# Designing a minibinder against an ester cyclase

How can a small protein grip a surface made mostly of loops? This site on an ester cyclase offers prolines and other nonpolar side chains, scattered charges, and exposed backbone that needs hydrogen-bond partners. A binder has to cover the greasy groups without leaving the polar ones buried and unpaired.

Target sequence: MTDLEATARRFIADVWNAGREESAYDLVAGDCPGLGGTGPAAALAWHRERRAAFPDLRYKIVELVAAGDRVAVHWRAAGTQAGQFGPVPPTGRVVSYSGASFLRFDDTGRIVDVWSVNELFQVLQQLGVEMLPPLRPGEV

Starting minibinder, 90 residues: MTSYDLPGGVREYFIDIRDDGVAVYIRESPDGIEVRPLVARDSPVRDPRAIRRHVRDLLAEAAGVEPTDDISNDLIMKLTRLAIKRHKAQ

Folding the sequences together gives this model.
Amino acid sequence: MTDLEATARRFIADVWNAGREESAYDLVAGDCPGLGGTGPAAALAWHRERRAAFPDLRYKIVELVAAGDRVAVHWRAAGTQAGQFGPVPPTGRVVSYSGASFLRFDDTGRIVDVWSVNELFQVLQQLGVEMLPPLRPGEV
Amino acid sequence: MTSYDLPGGVREYFIDIRDDGVAVYIRESPDGIEVRPLVARDSPVRDPRAIRRHVRDLLAEAAGVEPTDDISNDLIMKLTRLAIKRHKAQ
């Protein structure tokens, strides 16, 4: 259990925050979904995309809960937009938001599944973009 | 138009915000397709009919077709499906 908690902390620090290639390949299974794609290459690509938009982006762990082959992570993130994020060109705005991720591990202690709360709309709102209601079928 | 894969067979699409402050968000899932306008707070485009015209035009461009003057949700949903189809073919 302590080993899985330590792995989750390394994943946030080394991969999400630092983008370290060796750590991503060490910690993440090759077929792991949920990283904006599959496997450690997807985790690194995701890091690079976030860093391009928010060069100072930092994730901090608020709370970890480990049970069986899973770790749930409650995290906070903050950064300053200096590059394109989704549909939004650079604004220079500061964002601060939170979320949660569920990590599942295999018998060797590698991450084999990641699920995270979708952070998109929290960030868009803070960048000055309003999301309007869905367009409903059948209306004029 | 750009896309992102999410868990559960979900895919998100964006048409980037334009000079007028309007963009488009699309969510494709096993349950269907959801389309939402994205509007910058400082956009001069605030009238609901104008927003719909901008969304129609953005989707028509992504779909590779000429827009009509129709702004109904049925047309917008048809354009959305065409834009997704074209994007996947690339």

All structures and outcomes here are computed rather than measured, so every verdict on binding is a prediction from a modeled interface. Each trial mutates the incumbent, the best design so far, and is judged against it.

## The fourth strand and the target's tail

What do Asp16→Leu and Pro37→Met together do to recognition of the target? Predicted recognition suffers. Binder position 16, in a loop, rests on target Pro87 with either side chain. Pro37, in the binder's fourth strand, lies against Leu132 and Leu135 of the target's C-terminal tail. Methionine keeps the backbone hydrogen bond and packing with Leu132 but loses Leu135. New contacts from binder Pro7 to target Trp115 and binder Val35 to target Leu135 do not compensate. The proline ring may fit the two leucines better, though the paired mutations leave the cause open.

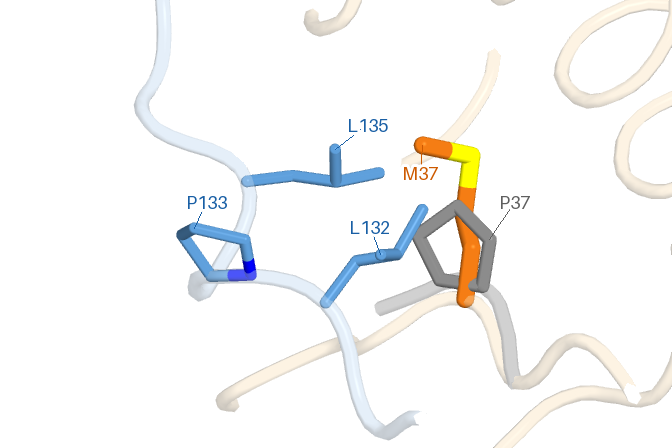
Pro37→Met beside target Leu132, Pro133 and Leu135, with the old side chain gray, the new one orange and target residues blue. Each close-up shows one of several predicted models, with close polar atoms joined by dashes; the text counts only contacts that most of the models share.

Gain, loss or no change from Phe14→Val with Asn73→Arg? A large predicted loss. Phe14, in the binder's second strand, spans target Pro87 and Leu120, whereas valine reaches only Pro87. Asn73, in the second helix, contacts target Leu135, Arg136 and Glu139 and hydrogen-bonds to the Arg136 backbone. Arginine retains only packing against Arg136, itself positively charged. Binder Tyr25 also leaves target Leu120, while binder Arg41 gains a salt bridge to target Glu130. Both mutations remove contacts, so either could be responsible.

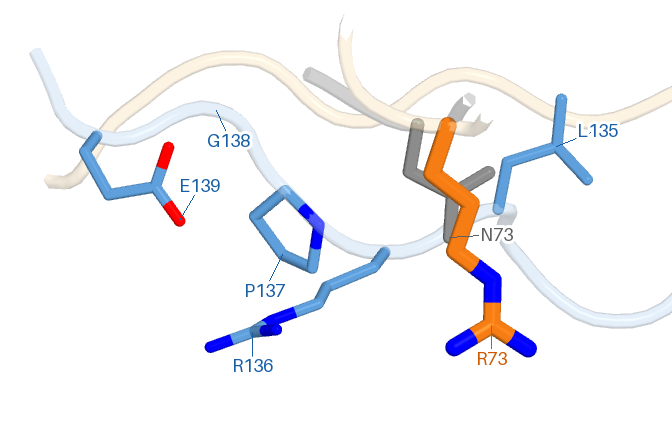
Asn73→Arg with target residues Leu135 through Glu139.

Is Pro37→Tyr deleterious to binding? Yes, the prediction is much worse. No reliable binding arrangement emerges, so tyrosine's contacts cannot be described. This mutation comes alone, which shows that the position matters. Together with the methionine trial, it suggests that the space by target Leu132 and Leu135 suits a compact ring better than a long or bulky side chain.

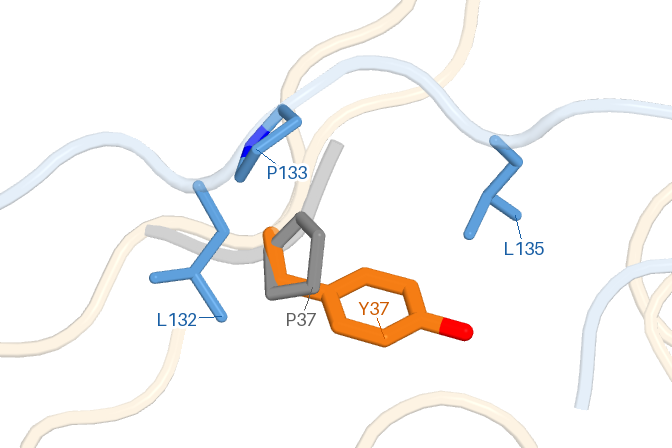
Pro37→Tyr with target Leu132, Pro133 and Leu135.

Does Arg36→Ser improve recognition? No; predicted recognition is essentially unaffected. Arg36, also in the fourth strand, lies against target Met131 and Pro134. Serine keeps only Met131, so neither the reach to Pro134 nor the positive charge appears necessary.

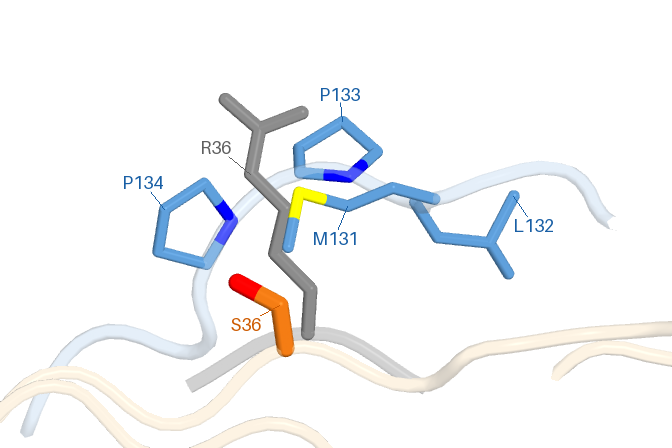
Arg36→Ser with target Met131, Leu132, Pro133 and Pro134.

True or false: relative to the incumbent, Val35→Met would favor binding. False; modeled binding stays about the same. Binder Val35 forms a backbone hydrogen bond with target Leu135. With methionine, that bond gives way to packing against the same leucine, and the two effects may roughly cancel.

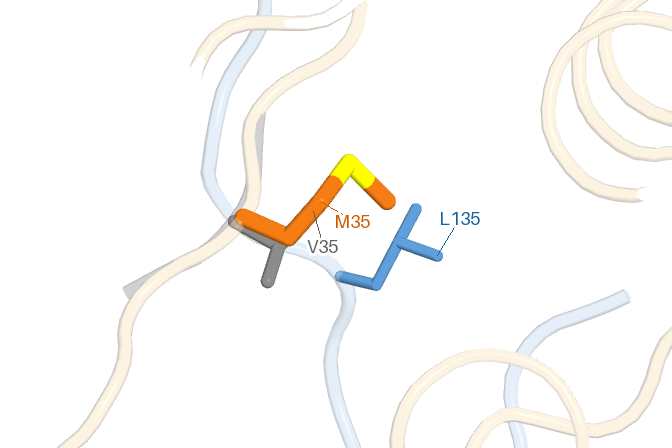
Val35→Met beside target Leu135.

How do Glu34→Ile and Leu38→Trp affect recognition? Predicted recognition suffers badly, and the complex cannot be modeled with confidence. In the incumbent's fourth strand, Glu34 rests on target Pro134, while Leu38 touches both target Pro87 and Met131, linking a loop to the tail. Tryptophan may be too large for that junction, but its effect cannot be separated from the replacement of glutamate.

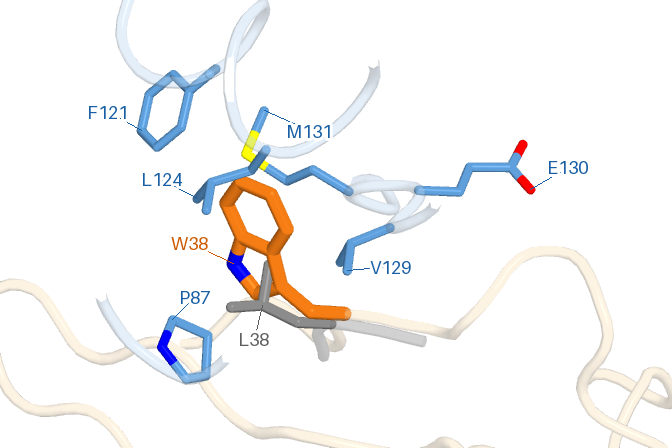
Leu38→Trp among target Pro87, Phe121, Leu124, Val129, Glu130 and Met131.

Gain, loss or no change from Arg36→Met? No appreciable change is predicted. Methionine covers target Met131 and Pro134 much as arginine does, although binder Asp16 slips off target Pro87. Charged, small polar and nonpolar residues all perform alike at binder position 36, suggesting that its side chain contributes little.

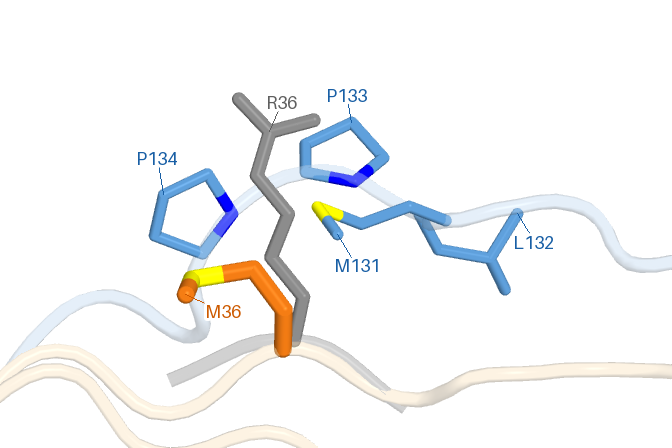
Arg36→Met with target Met131, Leu132, Pro133 and Pro134.

Is Val35→Ala deleterious? No, it is predicted to be neutral. Alanine preserves the backbone hydrogen bond to target Leu135, which needs no particular side chain. With both a smaller and a longer residue tolerated, binder position 35 looks permissive. The starting design remains the incumbent.

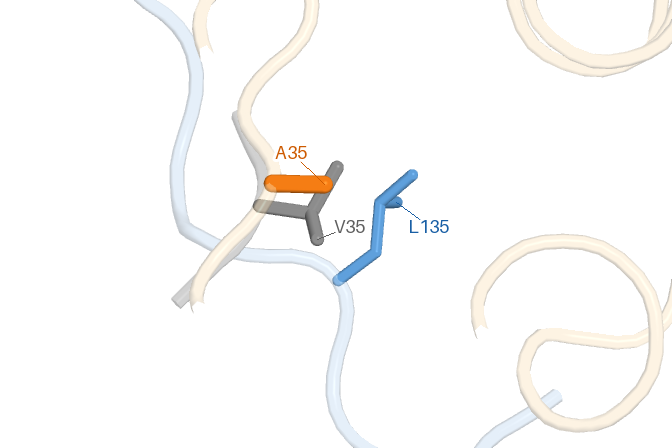
Val35→Ala beside target Leu135.

## The first strand and the region around Lys or Arg at position 41

Does Pro7→Ser improve recognition? Yes, predicted recognition improves. Pro7, in the binder's first strand, only grazes target Gly34. Serine hydrogen-bonds to target Asp113 and sits against Trp115. Binder Tyr4 also gains packing against target Gly36 and Glu49, plus a hydrogen bond to that glutamate. Unlike proline, serine can donate hydrogen bonds and leaves the backbone freer, which plausibly lets this strand settle onto a second patch of the target. Ser7 is carried forward.

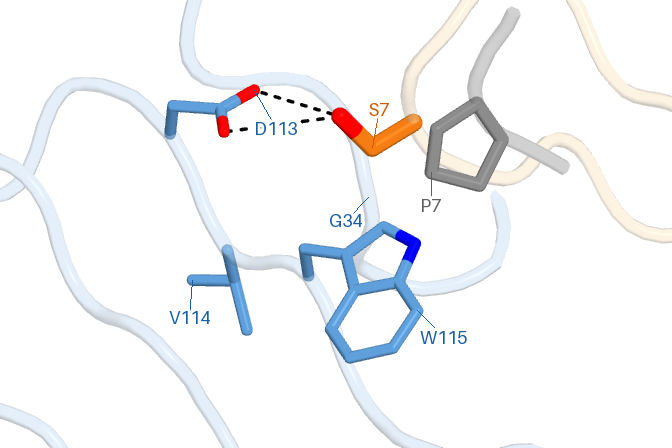
Pro7→Ser with target Gly34, Asp113, Val114 and Trp115.

True or false: Ala23→Gly with Arg41→Lys would favor binding. True, according to the prediction. Ala23, in the binder's third strand, only brushes target Pro87, and glycine makes no lasting contact. Arg41, in a binder loop, sits close to the like charge of target Arg93. Lysine is also positive but no longer makes that close approach. It keeps the backbone hydrogen bond and packing with target Gly128, while giving up packing on Glu130 and a hydrogen bond to the Gln125 backbone.

Elsewhere, binder Arg36 gains target Leu132, binder Glu12 loses a hydrogen bond to target Asn118, and binder Leu38 leaves target Leu124. Reduced repulsion could explain the gain, but neither mutation is tested alone. Both join Ser7 in the new incumbent.

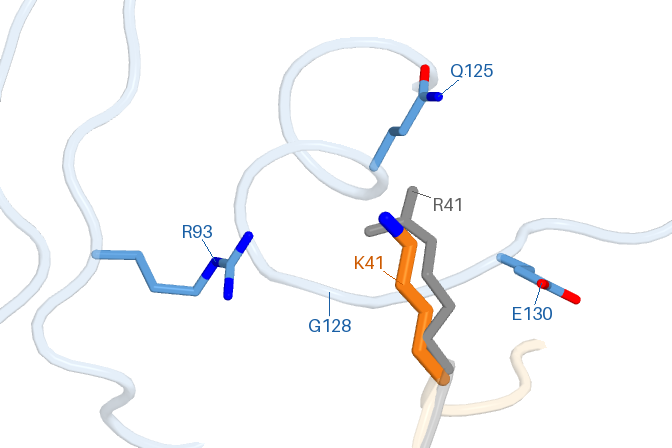
Arg41→Lys with target Arg93, Gln125, Gly128 and Glu130.

## The binder's loops and second helix

What does Val45→Ile do to recognition? Predicted recognition looks essentially the same. Neither side chain at this binder loop position touches the target consistently. Binder Lys41 gains packing on target Glu130 and binder Tyr25 loses target Leu120, with no evident net effect.

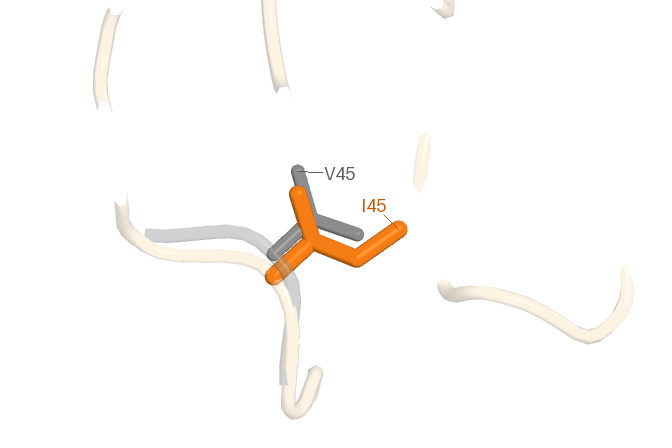
Val45→Ile, with no target residue near enough to be drawn.

Gain, loss or no change from Lys78→Arg? No real change is predicted. This swap in the binder's second helix preserves the positive charge, and neither residue holds a contact with the target.

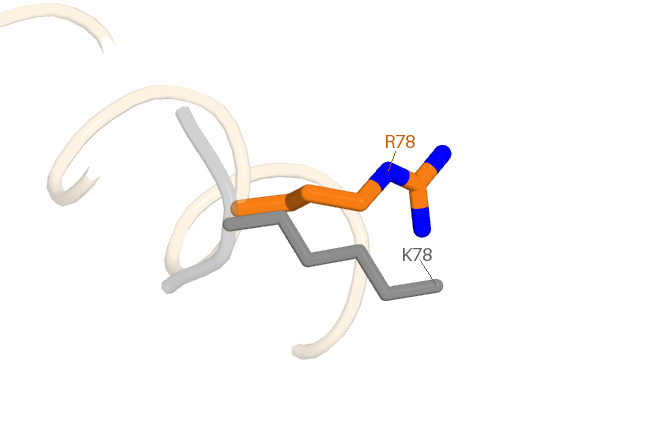
Lys78→Arg, with no target residue within drawing range.

Is Thr68→Ser deleterious? No, the model finds it neutral. The binder loop keeps a hydroxyl and loses a methyl group at a position that engages the target neither before nor after.

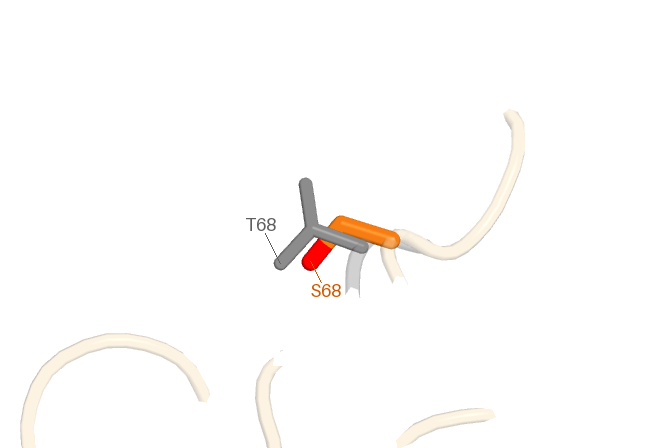
Thr68→Ser, with no target residue close enough to show.

Does Arg86→Lys improve recognition? No; computed recognition is about the same. Both positive residues, in the binder's second helix, stay clear of the target. Binder Lys41 picks up a hydrogen bond to the target's Gln125 backbone, without a noticeable benefit.

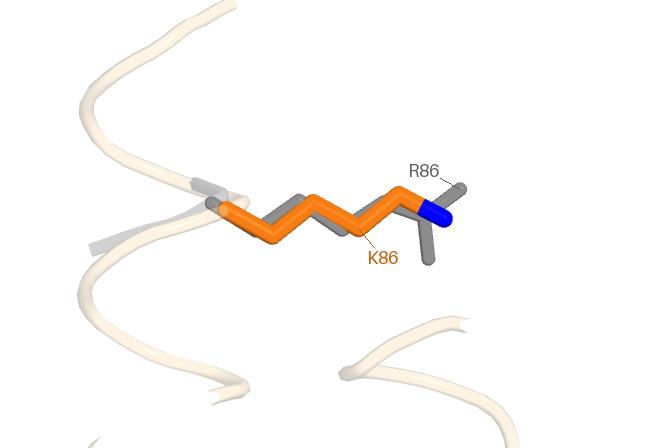
Arg86→Lys, with no target residue near enough to be drawn.

## Along the rim and the central strand

True or false: Glu34→Ser with Arg46→Asn would favor binding. False; predicted binding is far worse, with no dependable model of the complex. In the incumbent, Glu34 rests on target Pro134, and Arg46, in a loop, forms a salt bridge with target Glu130. Neutral asparagine cannot supply that charge pairing, and serine has less reach than glutamate. Both variants that replace Glu34 fare badly, but each carries another mutation, so its own importance remains uncertain.

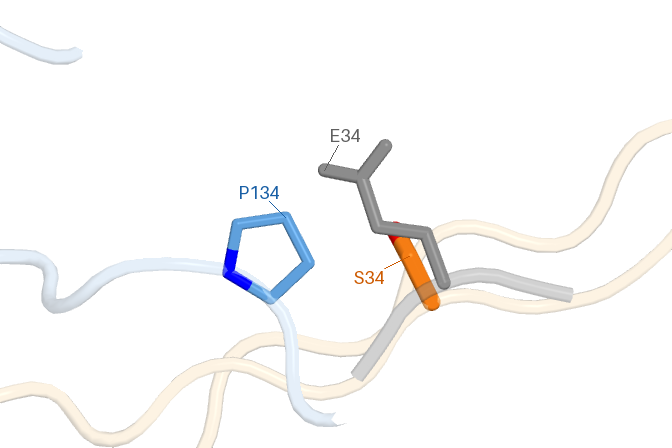
Glu34→Ser beside target Pro134, with the variant overlaid on the earlier design's pose.

How do Thr2→Ser and Asp16→Pro affect recognition? Predicted recognition hardly moves. Binder position 2, in the first strand, has no stable target contact either way. Asp16 rests on target Pro87, whereas proline only skims Gln84 and Pro87. The aspartate and its packing therefore seem dispensable.

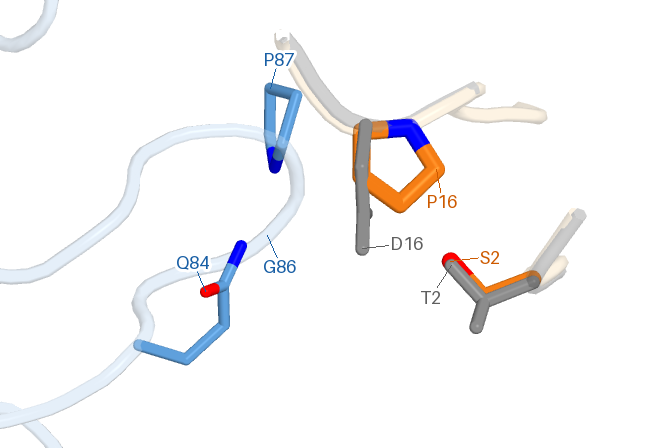
Asp16→Pro and Thr2→Ser, with target Gln84, Gly86 and Pro87.

Gain, loss or no change from Leu6→Tyr? Effectively no predicted change. Leu6, in the binder's first strand, grazes target Gly34, and tyrosine adds only a light touch on Gly36. Binder Glu12 regains its hydrogen bond to target Asn118. The ring probably finds too little surface on these glycines to matter.

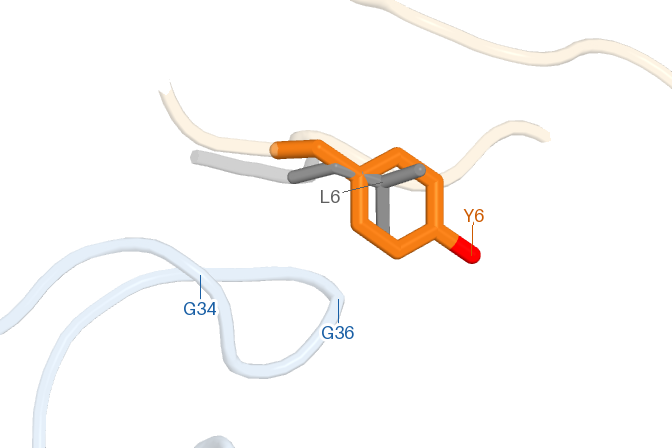
Leu6→Tyr beside target Gly34 and Gly36.

Is Asp16→Phe with Leu38→Glu deleterious? Yes, it is predicted to be severely so, and no trustworthy complex emerges. Both original binder residues touch target Pro87, and Leu38 also meets Met131. A carboxylate between those nonpolar groups would probably pay heavily for shedding water. Considered with the tryptophan variant, this suggests that position 38 needs both moderate size and nonpolar character. Neither substitution is isolated, however, and the bulky Phe16 could contribute here.

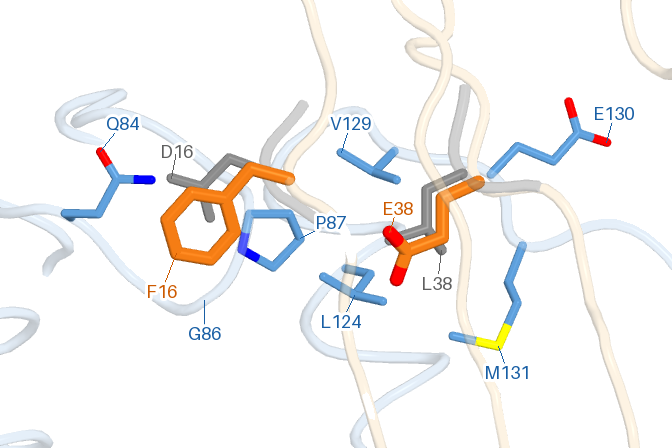
Leu38→Glu and Asp16→Phe with target Gln84, Gly86, Pro87, Leu124, Val129, Glu130 and Met131.

Does Val45→Ile with Arg49→Glu improve recognition? No; predicted recognition is largely unaffected. Neither the binder's loop position 45 nor its first-helix position 49 has a persistent target contact before or after. Even a charge reversal is tolerated at this spot off the interface.

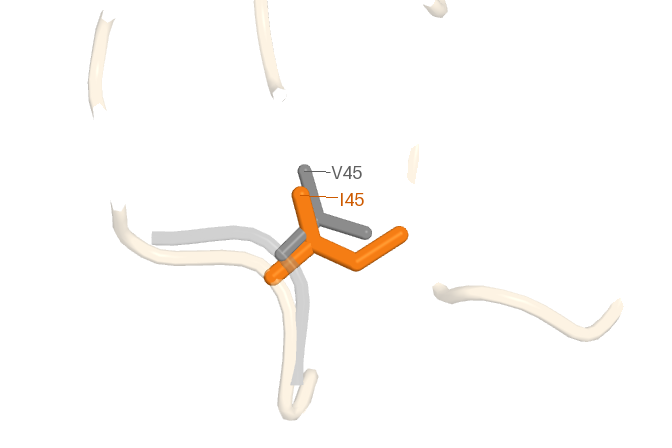
Val45→Ile, with no target residue close enough to show.

## What the target wants from a binder

The best design overall carries Pro7→Ser, Ala23→Gly and Arg41→Lys. Its predicted binding is far better than that of the starting design, and its interface is modeled with confidence.

Final sequence: MTSYDLSGGVREYFIDIRDDGVGVYIRESPDGIEVRPLVAKDSPVRDPRAIRRHVRDLLAEAAGVEPTDDISNDLIMKLTRLAIKRHKAQ

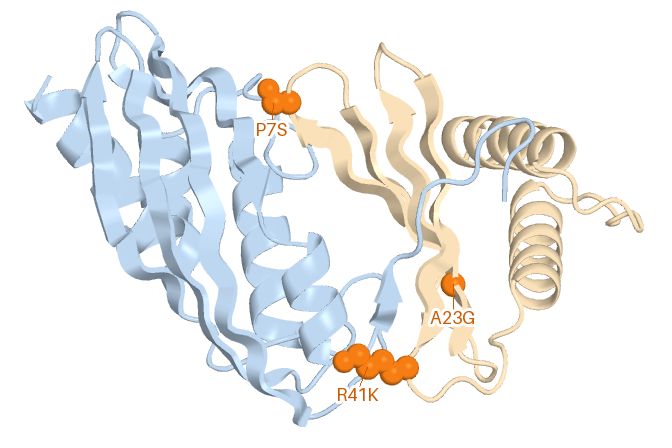
The final complex, with the target pale blue, the binder pale orange and side chains that differ from the start as orange spheres.

The predictions favor a binder that runs a strand along the target's tail, with backbone hydrogen bonds from binder Val35, Pro37, Val39 and Lys41 to target Leu135, Leu132, Glu130 and Gly128, respectively. Compact Pro37 is the best-supported side-chain requirement. On evidence from paired mutations, the predictions also favor keeping nonpolar Leu38 between target Pro87 and Met131, aromatic Phe14 across Pro87 and Leu120, positive Arg46 opposite Glu130, Glu34 by Pro134, and the Asn73 amide near the Arg136 backbone.

At the second patch, they favor a small hydrogen-bond donor, Ser7, facing target Asp113 and Trp115, with binder Tyr4 reaching target Glu49. Lys41 together with Gly23 is preferred to the original pair, possibly because it eases repulsion from target Arg93.

The changes to avoid are bulk at binder position 37, probably bulk or negative charge at 38, and possibly removal of the Arg46 salt bridge. Binder positions 6, 35 and 36 accept the alternatives tried, and the substitutions away from the interface, apart from Gly23 in its pair, bring no predicted gain.